Side-chain replacements in an antibody Fv modelled against a cyanobacterial LuxR-type protein

An aspartate on one of the target's helices draws a salt bridge and hydrogen bonds from the starting antibody, engaging heavy and light chains at once. The target is an HTH luxR-type domain-containing protein from Cyanobacteriota, and the sequence may represent a single domain of it. All structures here are computed, and every outcome is a judgement of a predicted interface, with nothing measured.

Target: MSTVGTPYLLVILEDRYQSTQNLAIAEVDKYRLTRREAEVWLLRRANYSRKDIAAELCISLDTVKKHLKNIHAKQEMTLYME

Starting Fv: VH: QVQLQESGPGLVKPSETLSLTCTVSGGSISSGYSSWGWIRQPPGKGLEWIGSIYPSGATYYNPSLKSRVTISVDTSKNQFSLKMNSMTAADTAVYYCARLLTILGVIRGGDGPDDGEYWGQGTLVTVSS VL: QSALTQPPSVSGAPGQRVAISCTGSSANIGAGQAVHWYQQLPRTAPKLLIYGGNKRPSGVPDRFSGSQSGTSASLVITGLQPEDEADYFCQSRDPSSSAYVFGTGTKVTVL

Predicted starting complex, target first:
């Protein structure tokens, strides 16, 4: 990049935040997560703590932990079958 | 469409407690993926988040203000409120209430009536003798 | 809590491109947290302009665009219009305290 604009060297910078979010959404489908599991997973991948997930979804901390355990089991099963 | 309106006194004496209420209309305080927040702006200066409350009752505060701030919700009145103790001249600002986006709101599109961000018009609070 | 850093002002002629930087840290933007942008016209409440780093709410022209990478974000206005003269704030989140953090603000002047 040597001038205003870049007519010959168009560098399309991948937005790392958008790429991470897109991967998390694809993981919901890949692992066949339920709606509640998907919500928990998307918040977890956005770096929410278990306590913050519980607050946002209005569920108990134990319920969050149960969903994360189920998500993990589904991830393991999916990798085995691939 | 969701609308928010701040109400409360425009003048507060030093050392006293500010009490503001935000009334939500055109939607339920419990609907969608929502965080209900208070933000202030001293005249001619930037925005400062004071704190937020989720419909669950969970509250989060700016660490610099946490010791003197309380935010509460009354779902039966479709309102949420701010109390701020020990007011000083430095607390003179326009106070806004808002429905702030959460990460799930962003993922769902961020602009629907249950997922969008909405701000009140603001109310000037002056701290003076 | 530290604010996100923005230049105090930028300016441009009608039709030009201006960019506003938003510099955070590993504690906020760098911790995978979304950046939102707000436009504040004089004596009005802030209005959400960009959310989730690069998404526009309905009614926001496509000449406004956002991006974020690493610990920073950028708002770009192309085809600058007189009505774009306003204050612009970025906002993100610190996940360790769940605190929302605003940028210091940038005044855009249309020459």
């Amino acid at each position: 990049m040597s001038t205003v604009g870049t007519p010959y060297l168009l560098v399309i910078l991948e937005d790392r935040y958008q790429s991470t979010q897109n991967l998390a959404i694809a993981e919901v489908d890949k692992y066949r997560l339920t709606r509640r599991e998907a919500e928990v997973w998307l918040l977890r991948r956005a770096n929410y703590s278990r306590k913050d997930i519980a607050a946002e979804l209005c569920i108990s901390l134990d319920t969050v932990k149960k969903h994360l355990k189920n998500i993990h089991a589904k991830q393991e099963m999916t990798l085995y079958m691939e | 469409q969701v609308q928010l309106q701040e109400s409360g006194p425009g003048l507060v004496k030093p050392s006293e407690t500010l009490s503001l209420t935000c009334t939500v209309s055109g939607g339920s305080i419990s609907s969608g993926y929502s965080s209900w927040g208070w933000i202030r702006q001293p005249p001619g200066k930037g925005l400062e988040w004071i704190g937020s409350i989720y419909p669950s009752g969970a509250t989060y505060y700016n660490p610099s203000l946490k010791s003197r701030v309380t935010i509460s919700v009354d779902t039966s009145k479709n309102q949420f409120s701010l109390k701020m103790n020990s007011m000083t001249a430095a607390d003179t600002a326009v106070y806004y209430c808002a429905r702030l986006l959460t990460i799930l709101g962003v993922i769902r599109g961020g602009d629907g009536p249950d997922d969008g961000e909405y701000w009140g018009q603001g109310t000037l609070v002056t701290v003076s003798s | 809590q530290s604010a996100l850093t923005q230049p105090p002002s930028v300016s441009g002629a009608p039709g030009q491109r201006v960019a506003i930087s938003c510099t955070g840290s590993s504690a906020n933007i760098g911790a995978g947290q979304a950046v939102h942008w707000y436009q504040q016209l004089p004596r009005t409440a802030p209005k959400l302009l960009i959310y989730g780093g690069n998404k526009r709410p309905s009614g926001v022209p496509d000449r406004f665009s956002g991006s974020q990478s690493g610990t920073s974000a950028s708002l770009v206005i192309t085809g600058l219009q007189p009505e774009d003269e306003a204050d612009y704030f970025c906002q993100s989140r610190d996940p360790s305290s769940s605190a929302y953090v605003f940028g210091t603000g940038t005044k855009v002047t249309v020459l």

Numbering is sequential along each chain. Binder residues are marked heavy or light, and all others belong to the target. The aspartate, Asp52, meets heavy Tyr60, light Arg93 and light Ser98. Heavy CDR-H3 lies over Leu42, Leu43 and Tyr48, while the light chain reaches Tyr17, Gln18 and Ala46. Each variant is built on, and compared with, the best design so far, called the incumbent.

Variant 1. Light A34L enlarges a CDR-L1 alanine that rests against Tyr17. Predicted binding is weaker, and the starting design remains the incumbent. The variant cannot be placed reliably on the target, so its contacts are unknown. The space beside the tyrosine ring may admit a methyl group but not a branched leucine.

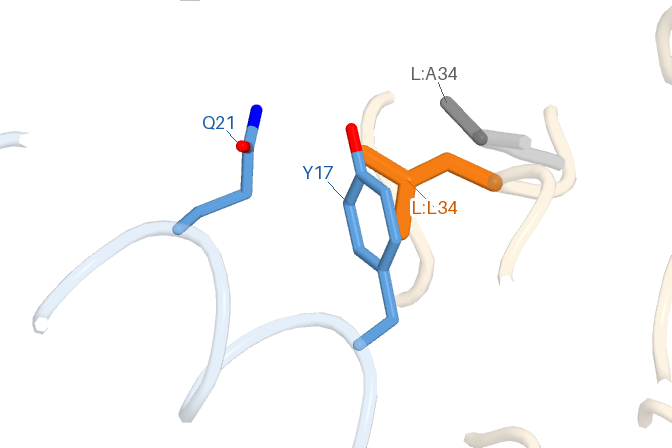
Light A34L near Tyr17 and Gln21, laid onto the earlier design's pose, with the old side chain gray, the new one orange and target residues blue. In every panel, a dashed line is a polar contact in that particular model; the description keeps to bonds found in a majority of the models.

Variant 2. Heavy S56F and heavy I107L are made together. Heavy Ser56, in CDR-H2, hydrogen-bonds to the Ala55 backbone and touches Cys58, and heavy Ile107, in CDR-H3, contacts Leu42. The pair scores below the incumbent and is dropped. No dependable pose emerges. Phenylalanine removes a hydroxyl and adds bulk, while leucine shifts a branch point, and either could be responsible.

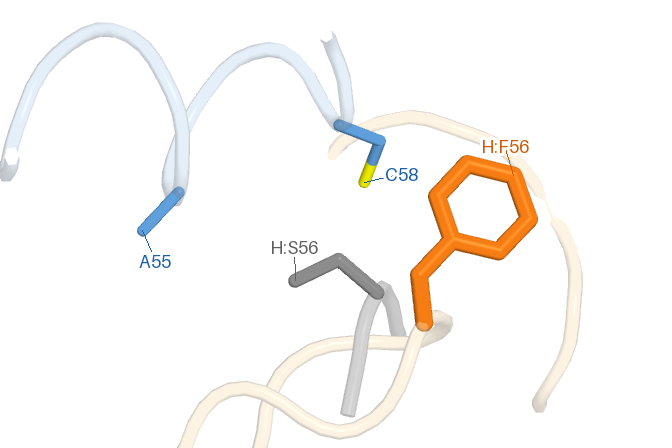
Heavy S56F beside target Ala55 and Cys58.

Variant 3. Light Q33P replaces the CDR-L1 glutamine that hydrogen-bonds to the backbone of Ala46. The variant ranks worse and is not kept. Its binding mode is uncertain, but proline has no polar side chain to make that bond and may also bend the loop unfavorably.

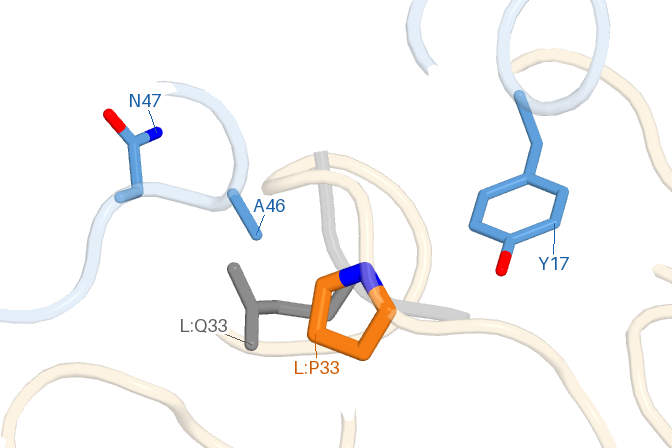
Light Q33P with target Tyr17, Ala46 and Asn47.

Variant 4. Heavy L104G removes a CDR-H3 side chain lying against Glu39 and Leu43, and light S98R replaces a CDR-L3 serine hydrogen-bonded to Asp52. Together they are predicted to destabilize the complex, so the incumbent stands. The model settles on no trustworthy arrangement. Glycine gives up nonpolar surface, and arginine, although opposite in charge to Asp52, may crowd a site already served by light Arg93. The two effects cannot be separated.

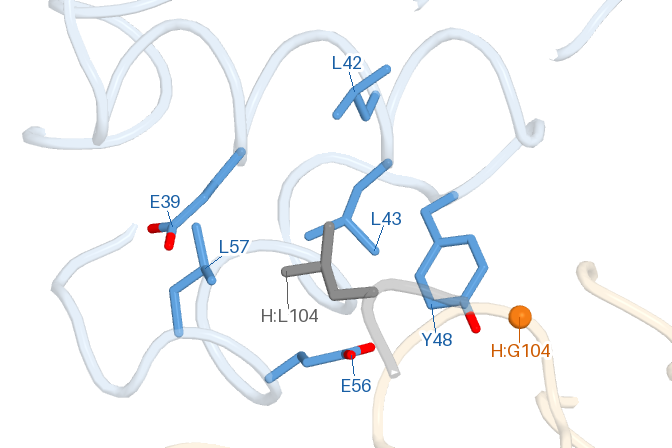
Heavy L104G, laid onto the earlier design's pose, among target Glu39, Leu42, Leu43, Tyr48, Glu56 and Leu57.

Variant 5. Light G32N adds a side chain to a CDR-L1 glycine that only grazes Tyr17. Predicted binding is stronger, and this variant becomes the incumbent. Light Asn32 leans on Thr20 and hydrogen-bonds to the Arg45 backbone. The amide probably helps by occupying unused space and linking two target segments that are distant in sequence.

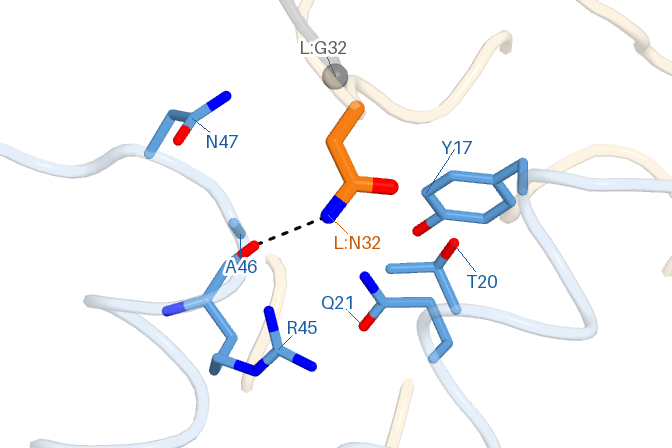
Light G32N with target Tyr17, Thr20, Arg45 and their neighbors.

Variant 6. Heavy Y54D is combined with light G52W. The CDR-H2 tyrosine covers Ala55 and Glu56, and the CDR-L2 glycine hydrogen-bonds through its backbone to Gln18. The variant scores far below the incumbent and is discarded. Its pose is too uncertain to read. Aspartate would put a negative charge near Glu56, and tryptophan would add a large ring where the backbone approaches the target closely. Either or both may account for the drop.

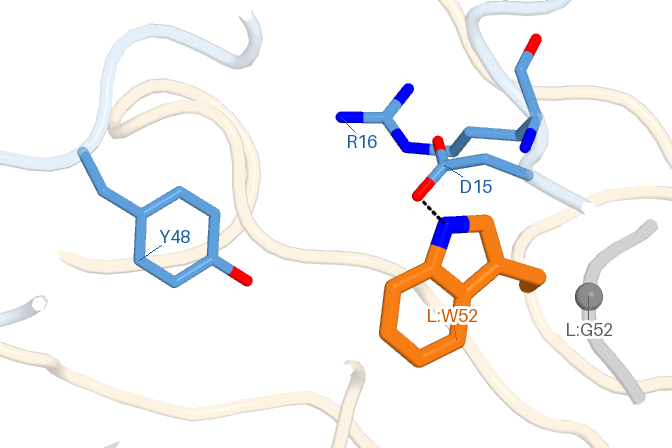
Light G52W with target Asp15, Arg16 and Tyr48.

Variant 7. Light N54T alters a CDR-L2 asparagine that sits against Gln18 and hydrogen-bonds to it. This ranks worse, leaving the incumbent in place. Light Thr54 makes no lasting contact, and the backbone bond from light Gly52 to Gln18 also disappears, although heavy Leu104 gains contact with Leu57. Threonine seems unable to match the reach and bonding of the amide, which may also steady the nearby loop.

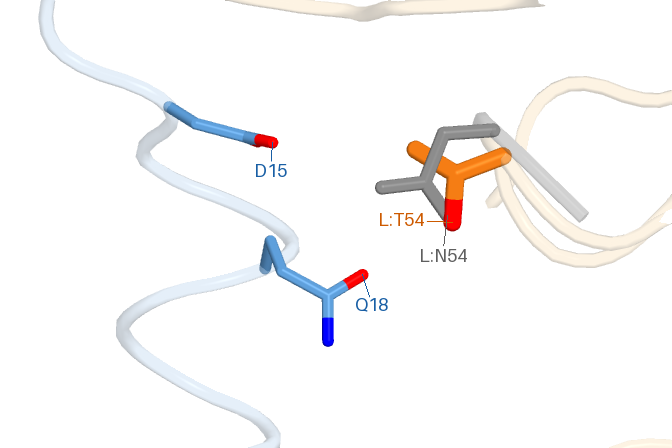
Light N54T near target Asp15 and Gln18.

Variant 8. Light P95G removes a CDR-L3 proline ring that contacts Asn47. The variant ranks about level with the incumbent and is not adopted. Light Gly95 only brushes Asn47, while heavy Leu104 picks up Leu42. The proline contact may contribute little, or its loss may be offset by the gain elsewhere.

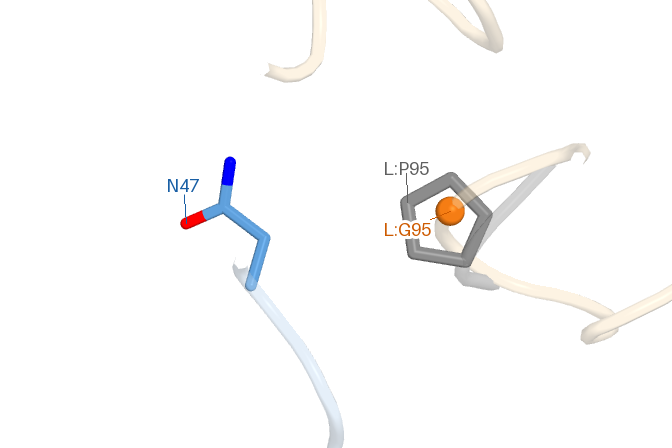
Light P95G next to target Asn47.

Variant 9. Heavy A58S adds a hydroxyl to a CDR-H2 alanine touching Ala55, and light Q33P again replaces the glutamine bonded to the Ala46 backbone. Predicted binding is much weaker, and neither replacement is retained. No credible pose is obtained. The proline was unfavorable alone in variant 3 and is a likely contributor, but the incumbent has since changed, so the larger drop cannot be assigned to the serine.

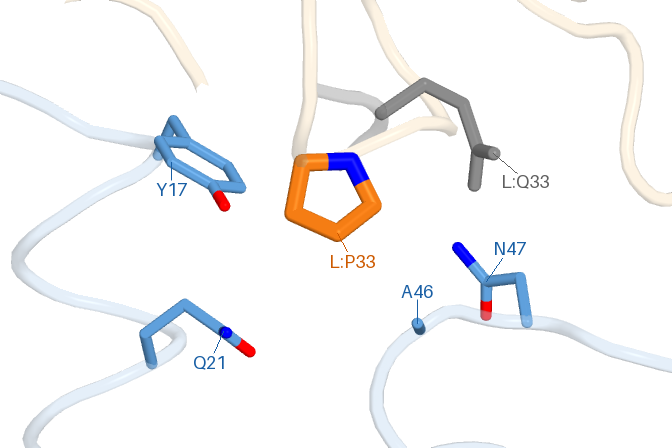
Light Q33P with target Tyr17, Gln21, Ala46 and Asn47.

Variant 10. Light Q33L exchanges the same glutamine, with its bond to Ala46, for a nonpolar residue of similar size. The replacement is predicted to destabilize the complex greatly and is rejected. The placement of the Fv is again unresolved. Leucine lacks proline's backbone constraint yet also fares poorly, which points to the missing amide as the shared problem.

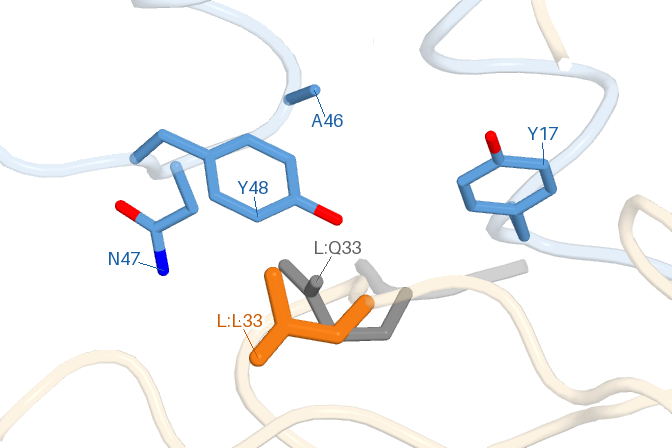
Light Q33L with target Tyr17, Ala46, Asn47 and Tyr48.

Variant 11. Heavy G105P and heavy R108Y both alter CDR-H3. Neither original residue holds a steady target contact in the incumbent, though the arginine lay near the like-charged Arg35 in the starting model. The variant scores above the incumbent and succeeds it, carrying both replacements forward. Heavy Tyr108 rests on Leu42, while heavy Pro105 has no persistent contact. Heavy Ile107 now reaches Ile25, and the heavy Ile103 backbone hydrogen-bonds to Glu56. The tyrosine may supply nonpolar contact while removing an unhelpful charge, and the proline may stiffen the loop, but neither is tested alone.

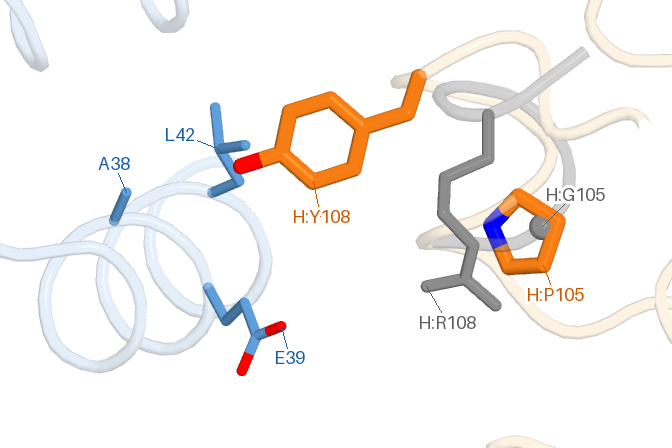
Heavy R108Y and heavy G105P with target Ala38, Glu39 and Leu42.

Variant 12. Heavy I107L is paired with light N54D. The isoleucine contacts Ile25 and Leu42, and the asparagine hydrogen-bonds to Gln18. The combination ranks far worse and is set aside. Heavy Leu107 keeps Leu42 but trades Ile25 for Glu39, and light Asp54 makes only glancing contact with Gln18. Heavy Tyr108 leaves Leu42 to hydrogen-bond with Arg35 and Glu39, and the heavy Ile103 bond to Glu56 is lost. The new polar contacts apparently do not compensate for the altered packing and the missing amide at light 54, though the share of each replacement is unknown.

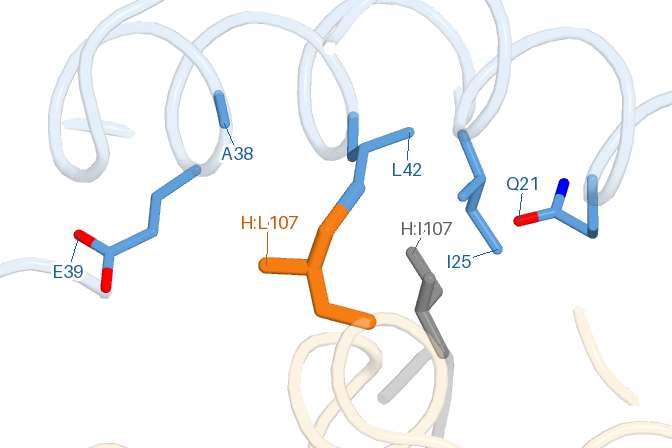
Heavy I107L among target Gln21, Ile25, Ala38, Glu39 and Leu42.

Variant 13. Light N32Q lengthens by a methylene the asparagine that touches Thr20 and bonds to the Arg45 backbone. It is predicted to stabilize the complex and becomes the incumbent. Light Gln32 keeps Thr20, lies against Tyr17, and hydrogen-bonds to the backbone of Tyr17 instead of Arg45. The extra reach plausibly lets the amide keep a backbone partner while the side chain covers more of the target.

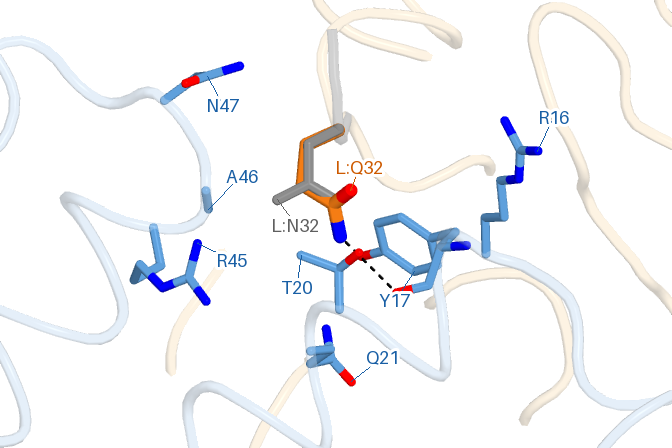
Light N32Q with target Tyr17, Thr20, Arg45 and surrounding residues.

Variant 14. Light N54S puts a smaller polar residue in place of the asparagine bonded to Gln18. Predicted binding is weaker, and the asparagine stays. Like threonine, serine fails to hold the target, and the light Gly52 backbone bond to Gln18 is again lost. A short hydroxyl side chain thus appears to be a poor substitute for the amide, whether branched or not.

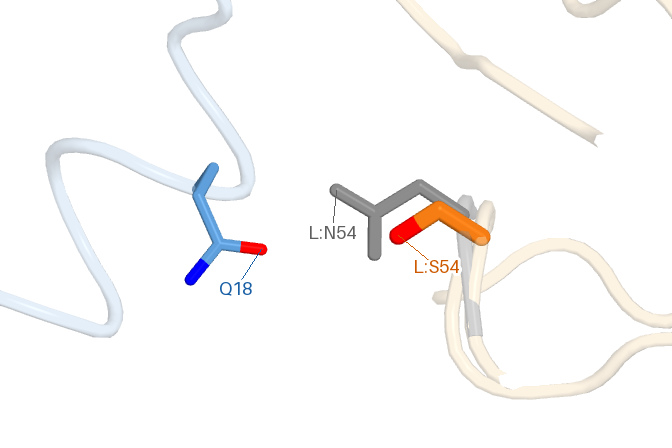
Light N54S near target Gln18.

Variant 15. Heavy I107V shortens an isoleucine that now contacts Gln21, Ile25 and Leu42. The variant scores below the incumbent and is not carried forward. Heavy Val107 retains Ile25 and Leu42 but loses Gln21, while heavy Ala58 gains contact with Ala55 and heavy Tyr108 with Arg35. Valine preserves the branching, so the full length of isoleucine probably matters for spanning this patch.

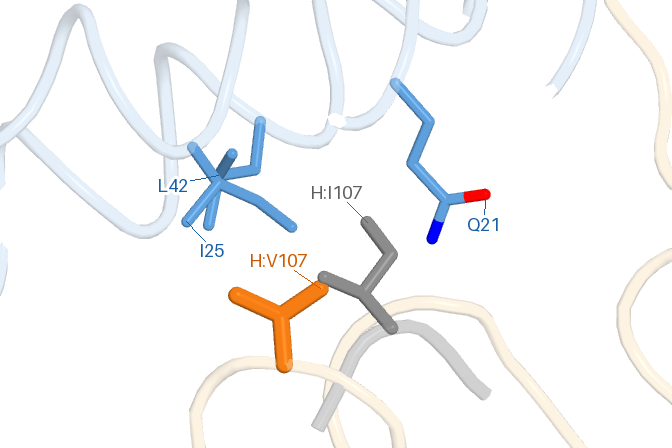
Heavy I107V with target Gln21, Ile25 and Leu42.

The best design overall is variant 13, which differs from the start by light G32Q, heavy G105P and heavy R108Y. It ranks far better than the starting Fv, and its predicted interface carries moderate confidence.

Final Fv: VH: QVQLQESGPGLVKPSETLSLTCTVSGGSISSGYSSWGWIRQPPGKGLEWIGSIYPSGATYYNPSLKSRVTISVDTSKNQFSLKMNSMTAADTAVYYCARLLTILPVIYGGDGPDDGEYWGQGTLVTVSS VL: QSALTQPPSVSGAPGQRVAISCTGSSANIGAQQAVHWYQQLPRTAPKLLIYGGNKRPSGVPDRFSGSQSGTSASLVITGLQPEDEADYFCQSRDPSSSAYVFGTGTKVTVL

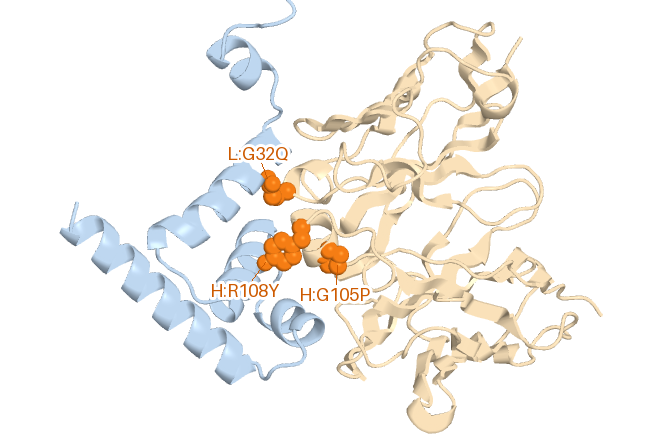
The whole final complex, with the target pale blue, the binder pale orange and side chains that differ from the start shown as orange spheres.

For this target, the predictions favor amide side chains along the light-chain side of the interface. Glutamine at light 32 reaches Tyr17 and Thr20, glutamine at light 33 bonds to the Ala46 backbone, and asparagine at light 54 holds Gln18 together with the backbone of light Gly52. On the heavy side they favor a nonpolar CDR-H3 surface, with heavy Ile103 and Leu104 over Leu43 and its neighbors, heavy Ile107 spanning Gln21, Ile25 and Leu42, and heavy Tyr108 on Leu42, introduced jointly with heavy Pro105. Asp52 keeps its polar partners, heavy Tyr60, light Arg93 and light Ser98, while heavy Tyr33 bonds to Glu39 and heavy Tyr54 covers Ala55 and Glu56, although none of these is varied alone.

The predictions disfavor leucine at light 34, proline or leucine at light 33, serine or threonine at light 54, and valine at heavy 107. Added bulk at heavy 56, light 52 or light 98, aspartate at heavy 54 or light 54, glycine at heavy 104, serine at heavy 58 and leucine at heavy 107 occur only in unfavorable pairs, so the case against each is less certain.